Side-chain swaps in a minibinder against a DUF2237 domain-containing protein

The target was a DUF2237 domain-containing protein with the sequence: MNSVMQESINVFGDPLLPCGLDPVTGFFRDGCCNTCEEDLGSHTVCVEVTEAFLAFSRARGNDLSTPVEEFGFPGLNPGDRWCLCAARWLEAQKHNMAPRVYLLSTHIRALEIVPMTLLRRYAIDLN

The starting minibinder, which served as the first template, had the sequence: QSEYERRKEALIRDIRAEMEVMRENGMSKEDARAVFARLKKKYPKNINDPEVKQLLLQLFMNFV

Structure prediction before any mutation:
Amino acid sequence: MNSVMQESINVFGDPLLPCGLDPVTGFFRDGCCNTCEEDLGSHTVCVEVTEAFLAFSRARGNDLSTPVEEFGFPGLNPGDRWCLCAARWLEAQKHNMAPRVYLLSTHIRALEIVPMTLLRRYAIDLN
Amino acid sequence: QSEYERRKEALIRDIRAEMEVMRENGMSKEDARAVFARLKKKYPKNINDPEVKQLLLQLFMNFV
């Protein structure tokens, strides 16, 4: 894929920090919530998943718990960090199931889908 | 070795073509698994090449 990676900038306009390496996350599998035009899901929101969120996500058709060997996806456990699809984060928020967010590790393109004021309410990497 | 590299290049081209189909027409998770199975059958020696795996992971990130 000759995808042109968008500038690596977080929601504050600062350099994007890594999200997670255990498991390795990100559309480019570089541990960062980088994105490009080919990233149709906008995997831009760096979250810390919980057991409750994982159960909710599975029920809503996005099973993040079960490994998918064909795709090299190891399955997530509570406490793992993941670059979550922005629309899936918003869906979870509307059902009071949204996981906490690392804003410094969340790509600025997430704001195309989720308002900053909403993301900020779930921040765990400020202060 | 030379045949390995030639087939690896062909596999990469096939993966990119599937990405274009997805961009233009959409692709279900079931379609993506079928694509993987077809590519594995066609290129059994190259399917686990690290560079190939990276491209396949990008293709399928849109389903997780």

All structures and binding outcomes described here were computed, and none was checked by experiment.

The first variant carried R16I in the binder's first helix, and predicted binding was unchanged. Arg16 had rested against the target's Met1, whereas the isoleucine could not be placed reliably. The swap was set aside.

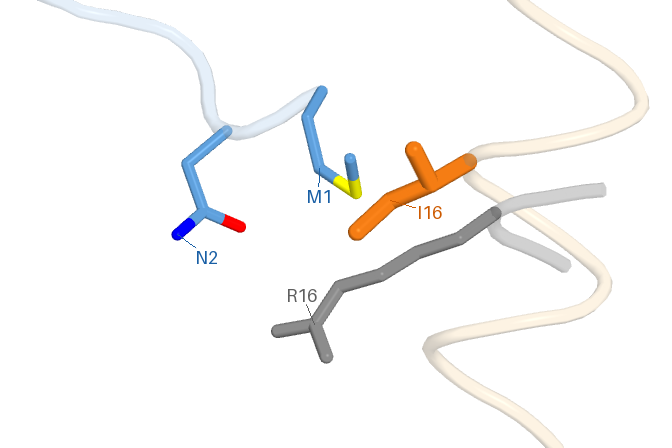
The R16I swap beside target Met1 and Asn2, with the old side chain in gray, the new one in orange and target residues in blue. These views use one predicted model apiece and draw its polar contacts as dashes; only those that persist from model to model count as bonds in the text.

F60L, in the third helix, also left predicted binding about where it was. The binder's Phe60 had packed against target Phe71. Leucine preserved the hydrophobic character without the ring, but its position was too uncertain to show whether the contact survived.

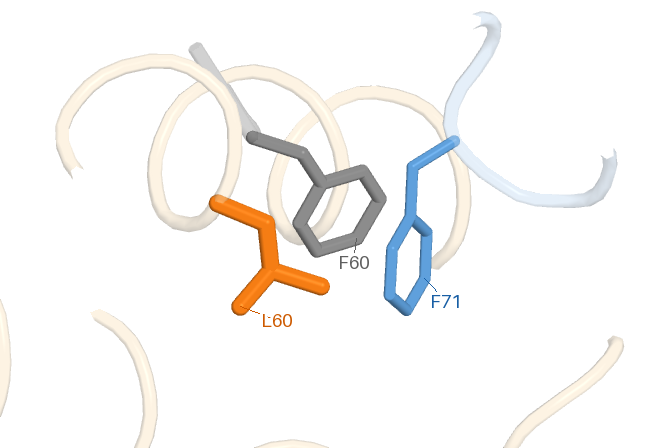
The F60L swap with target Phe71.

With Q54D, in the same helix, predicted binding was unchanged. The binder's Gln54 had formed a hydrogen bond to the backbone of target Phe28. Aspartate lay against target Arg29 instead, a reasonable neighbor for an acidic group, and binder Leu56 picked up a contact with target Phe71. The gains and the loss may have offset each other.

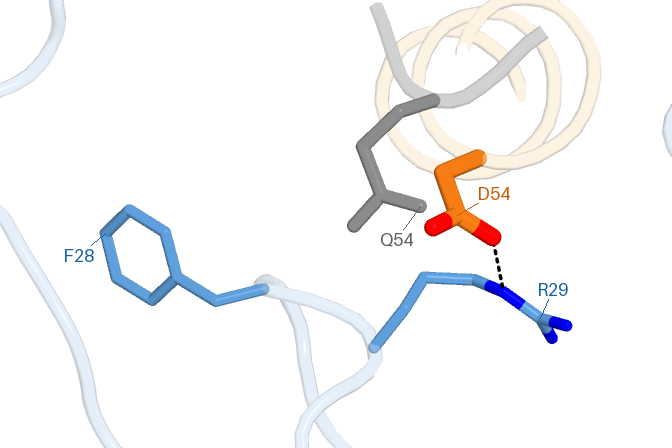
The Q54D swap with target Phe28 and Arg29.

Predicted binding held steady after R33M in the second helix. The binder's Arg33 had made a salt bridge with target Glu70, while methionine packed against target Val68, Glu70 and Phe71. Elsewhere, binder Leu56 met target Phe71, and binder Arg23 lost its salt bridge to target Glu38. Added packing appeared to compensate for the missing charge pairs without surpassing them.

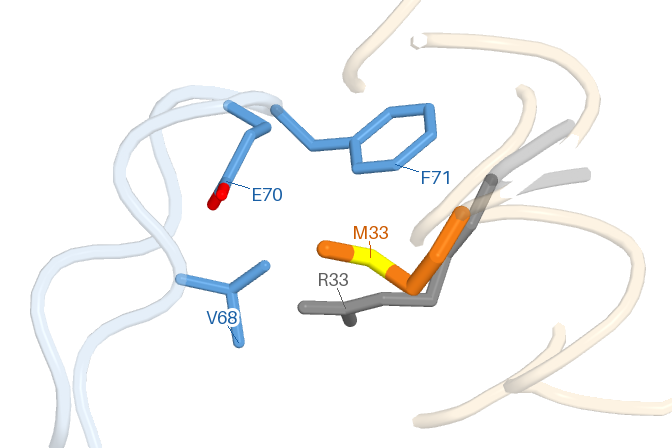
The R33M swap with target Val68, Glu70 and Phe71.

F60K reduced predicted binding and was dropped. The swap removed the ring that had lain against target Phe71, and the lysine had no dependable placement. Since leucine had been tolerated here, the likely cost was putting a charge against a nonpolar surface.

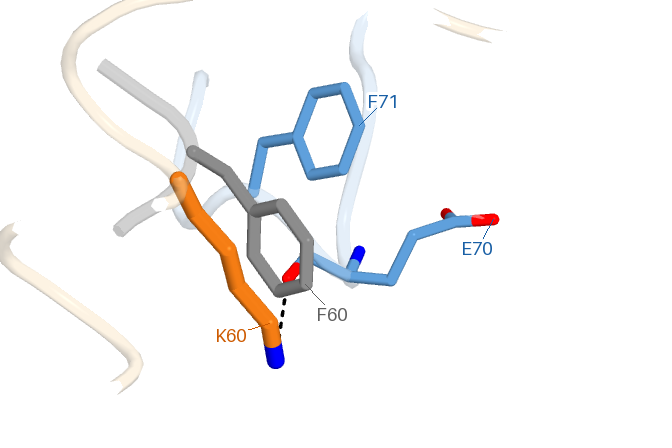
The F60K swap with target Glu70 and Phe71.

L55Y, in the third helix, made no appreciable difference to predicted binding. The binder's Leu55 had only grazed target Met1, and the model did not settle where the larger tyrosine would lie.

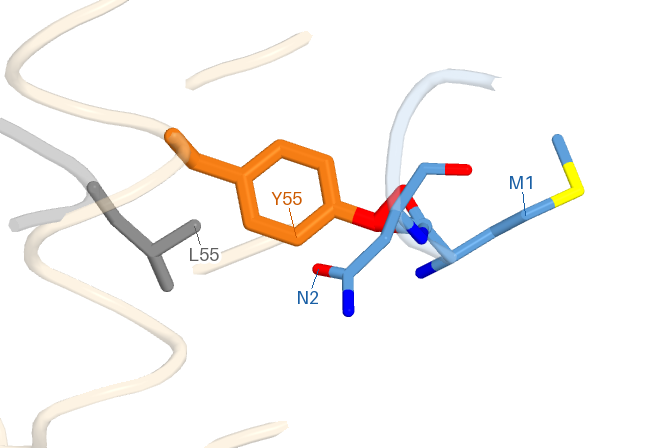
The L55Y swap with target Met1 and Asn2.

The R33V variant matched the template in predicted binding. The short valine gave up the salt bridge to target Glu70 and scarcely reached target Phe71. Binder Leu56 gained packing on that ring, while binder Gln54 lost its hydrogen bond to target Phe28. Together with R33M, this suggested that the salt bridge was dispensable in this template.

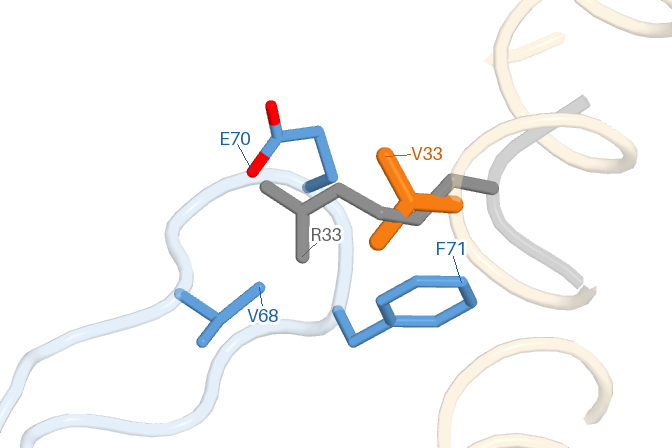
The R33V swap with target Val68, Glu70 and Phe71.

Predicted binding was likewise unchanged by L55Q. Glutamine brushed target Met1 as lightly as leucine had, and the hydrogen bond from binder Gln54 to target Phe28 disappeared. With aliphatic, aromatic and polar residues faring alike, binder position 55 seemed to contribute little.

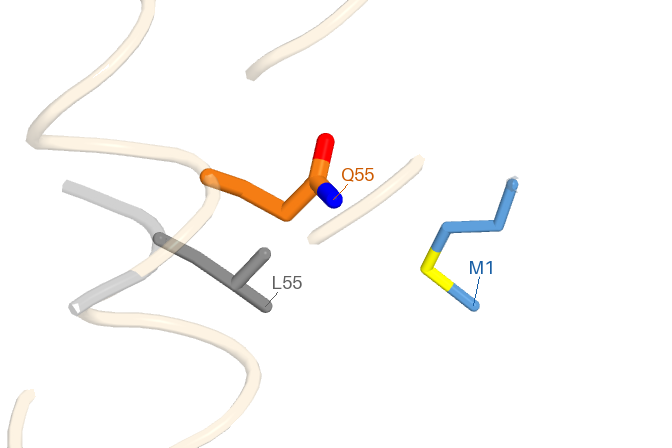
The L55Q swap with target Met1.

F63Q, at the end of the third helix, neither improved nor reduced predicted binding. The binder's Phe63 had made only marginal contact with target Asn62, so there was probably little to lose. The glutamine's position remained uncertain.

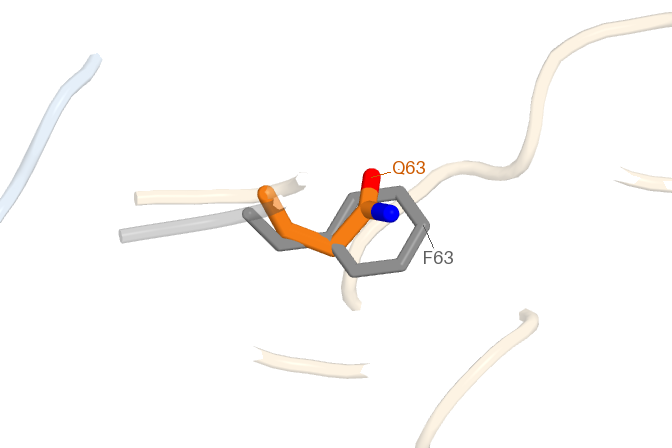
The F63Q swap, with no target residue near enough to be drawn.

Q54F left predicted binding unchanged as well. A phenylalanine side chain cannot make the hydrogen bond that glutamine had offered to the backbone of target Phe28, and no trustworthy arrangement emerged for the ring. As with aspartate, removing the amide carried no evident penalty.

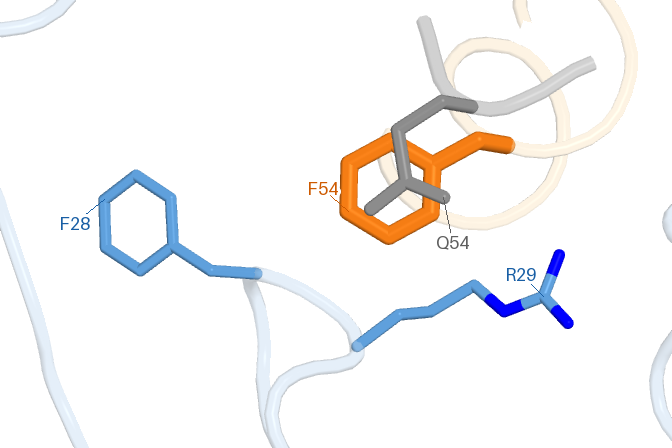
The Q54F swap with target Phe28 and Arg29.

Predicted binding was reduced by V64W, at the binder's C-terminus, so the starting design remained the template. Binder Val64 had packed against target Phe73, whereas the tryptophan could not be positioned with confidence. The bulky indole may have been too large for a site that accommodated valine.

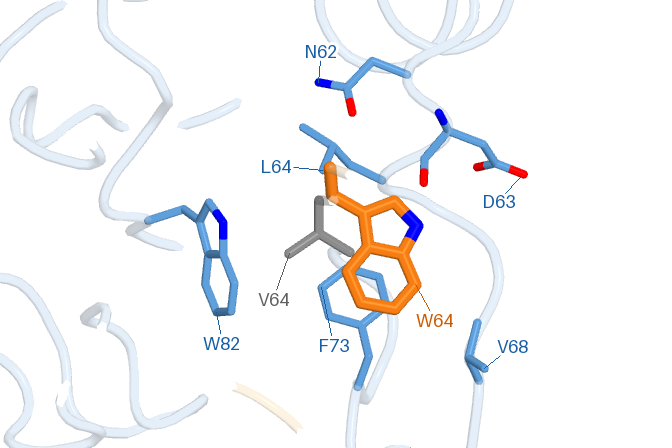
The V64W swap with target Asn62, Asp63, Leu64, Val68, Phe73 and Trp82.

L57W, in the third helix, greatly improved predicted binding, and this variant became the template. The binder's Leu57 had packed against target Arg29. Tryptophan kept that contact, extended to target Phe73 and Trp82, and formed a hydrogen bond to the backbone of target Gly26. An indole combines a broad aromatic face with an NH donor, which probably suited a site offering both aromatic rings and an accessible backbone carbonyl. Leucine could supply neither the reach nor the donor.

The effect spread beyond the swapped residue. Binder Arg33 and Asn62 gained hydrogen bonds to the backbones of target Pro67 and Glu38, respectively, and binder Leu56 packed against target Phe71. The tryptophan may thus have helped seat the binder as a whole.

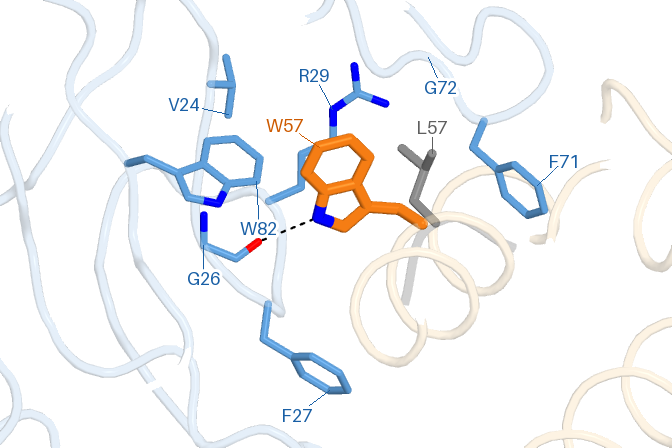
The L57W swap with target Gly26, Phe27, Arg29, Trp82 and neighboring residues.

On the Trp57 template, F60Y reduced predicted binding and was not kept. The binder's Phe60 now lay among target Val68, Phe71 and Phe73, and tyrosine touched the same residues. Binder Trp57, however, lost its packing on target Phe73, while gaining contact with target Gly72 and a hydrogen bond to the backbone of target Phe27. The added hydroxyl may have been ill suited to this nonpolar patch, in keeping with the lysine result, or may have disturbed the neighboring tryptophan.

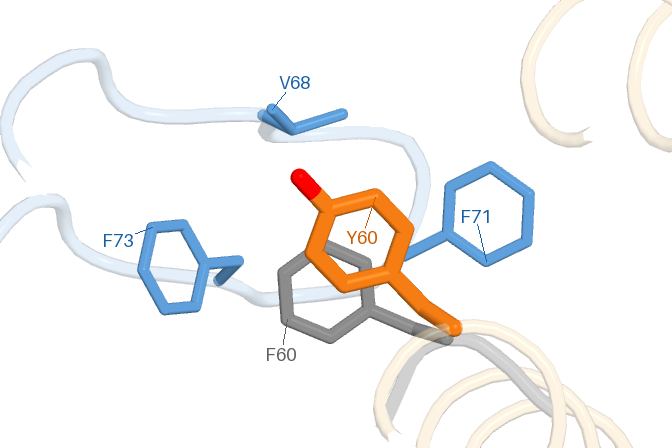
The F60Y swap with target Val68, Phe71 and Phe73.

R23M, in the first helix, also reduced predicted binding. Arginine and methionine both packed against target Leu40. The variant even added contacts: binder Lys29 hydrogen-bonded to the backbone of target Asp63, and binder Trp57 and Leu59 met target Gly72 and Phe71, respectively. These changes did not explain the decline. Losing a positive charge near target Glu37 and Glu38 was one possible cause, and the arginine was retained.

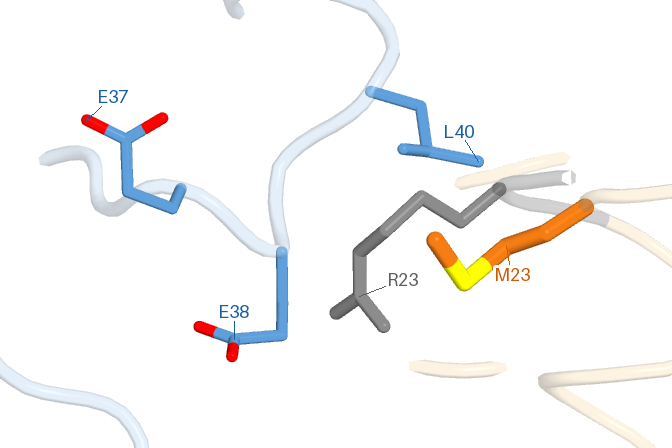
The R23M swap with target Glu37, Glu38 and Leu40.

With F63A, predicted binding improved, and the swap joined L57W in the template. Alanine, like the phenylalanine before it, only skimmed target Asn62, and the differences lay elsewhere. Binder Arg16 and Lys29 gained hydrogen bonds to the backbones of target Met1 and Asp63, respectively, and binder Leu59 packed against target Phe71, while binder Arg33 lost its hydrogen bond to target Pro67.

Alanine is small and favors helices, so it may have let the end of the third helix settle more comfortably. Glutamine had brought no benefit at this position, although it was tried before Trp57 was present and so offered no direct comparison.

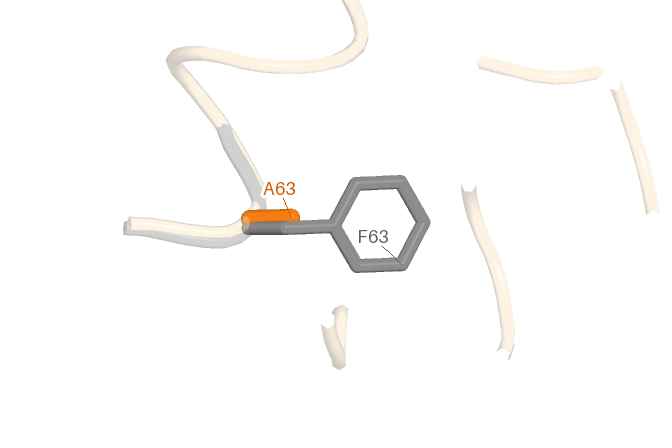
The F63A swap, with no target residue close enough to appear.

K29R, in the second helix, left predicted binding level with that of the new template. The binder's Lys29 had hydrogen-bonded to the backbone of target Asp63 and packed against target Val68. Arginine bonded to the backbones of both Asp63 and Thr66 on the target and shifted its packing to Asp63. The extra hydrogen bond may merely have made up for the lost nonpolar contact, and lysine stayed.

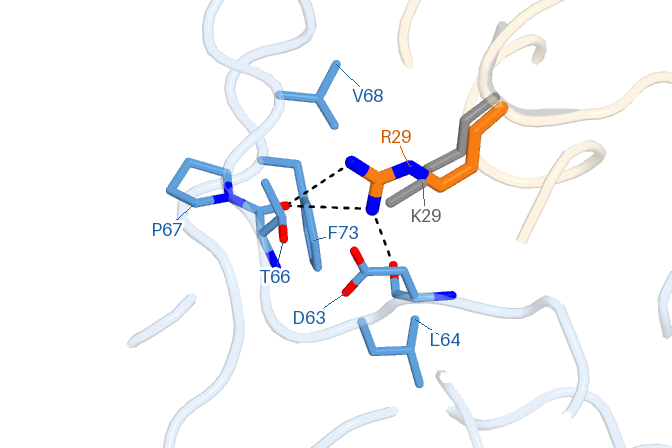
The K29R swap with target Asp63, Thr66, Val68 and nearby residues.

When R16I was tried on this template, predicted binding was again unchanged. Isoleucine kept the packing on target Met1 but lost the arginine's hydrogen bond to its backbone, and binder Met19 came into contact with the same residue. Nonpolar contact seemed sufficient at the target's N-terminus.

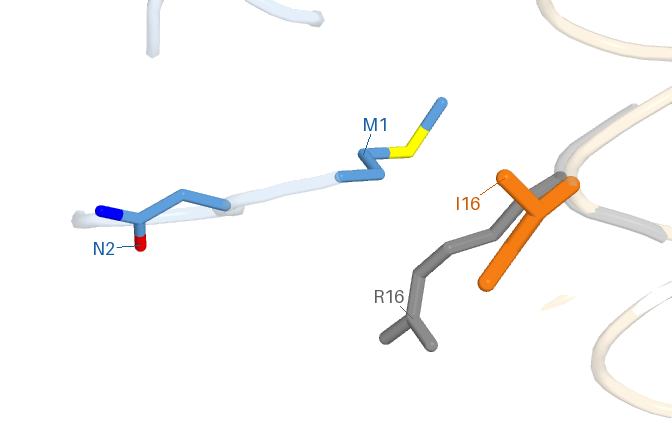
The R16I swap with target Met1 and Asn2.

F36Y, in the second helix, had no clear effect on predicted binding. Either ring packed against target Glu70 and Phe71. The hydroxyl that had been unfavorable at binder position 60 was tolerated here, perhaps because its surroundings were more polar or more open to solvent.

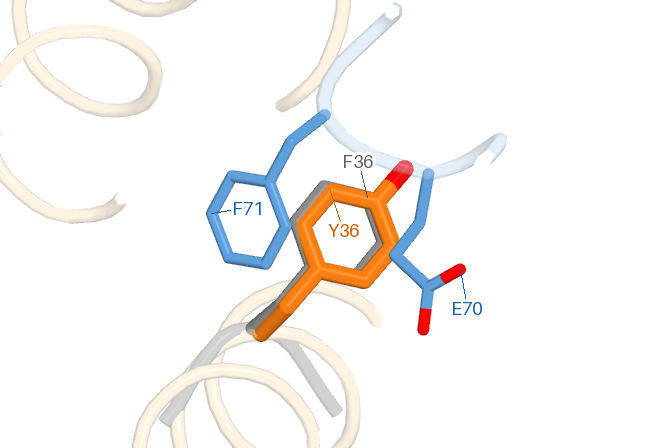
The F36Y swap with target Glu70 and Phe71.

Predicted binding stayed about the same with R16L. Leucine, like isoleucine, lay against target Met1 without the arginine's hydrogen bond, supporting the inference that this bond added little. The template kept Arg16.

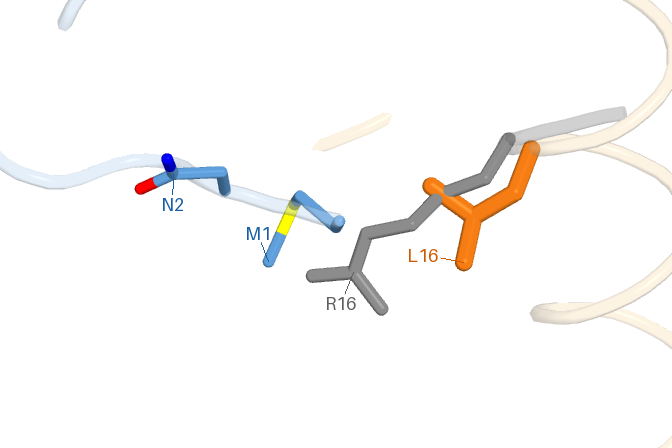
The R16L swap with target Met1 and Asn2.

The best design overall was L57W/F63A, with a confidently modelled interface and predicted binding greatly improved over the start. Its sequence was: QSEYERRKEALIRDIRAEMEVMRENGMSKEDARAVFARLKKKYPKNINDPEVKQLLWQLFMNAV

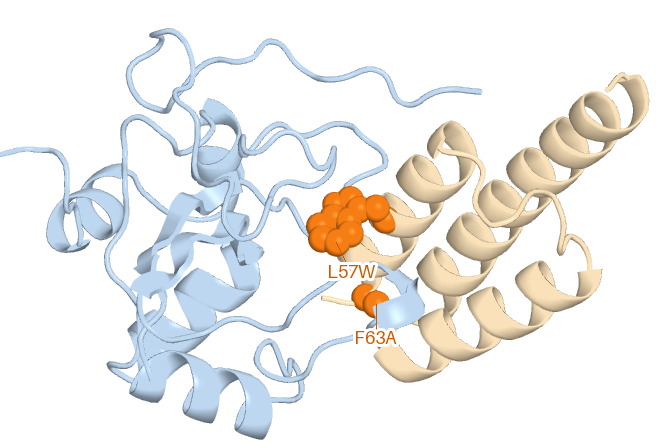
The whole L57W/F63A complex, with the target in pale blue, the binder in pale orange and the swapped side chains as orange spheres.

Taken together, the predictions favored a binder whose third helix met the target's aromatic residues while hydrogen-bonding to the backbone of its loops. The clearest preference was for tryptophan at binder position 57, reaching target Gly26, Arg29, Phe73 and Trp82. Binder position 60 called for a nonpolar side chain, with phenylalanine covering target Val68, Phe71 and Phe73. Alanine was favored at binder position 63, compact valine over tryptophan at 64, and arginine over methionine at 23.

Binder Gln58, Met61 and Asn62 all packed against target Phe27, with the methionine also engaging target His43 and Trp82, and the asparagine bonding to the backbones of target Glu38 and Leu40. Binder Ala32, Leu56 and Leu59 gathered around target Phe71. None of these positions was varied, so their preferences remained untested. Binder positions 16, 29, 33, 36, 54 and 55 accepted the swaps tried without benefit. The predictions argued against a charge or hydroxyl at binder position 60, a bulky ring at 64, and giving up the arginine at 23.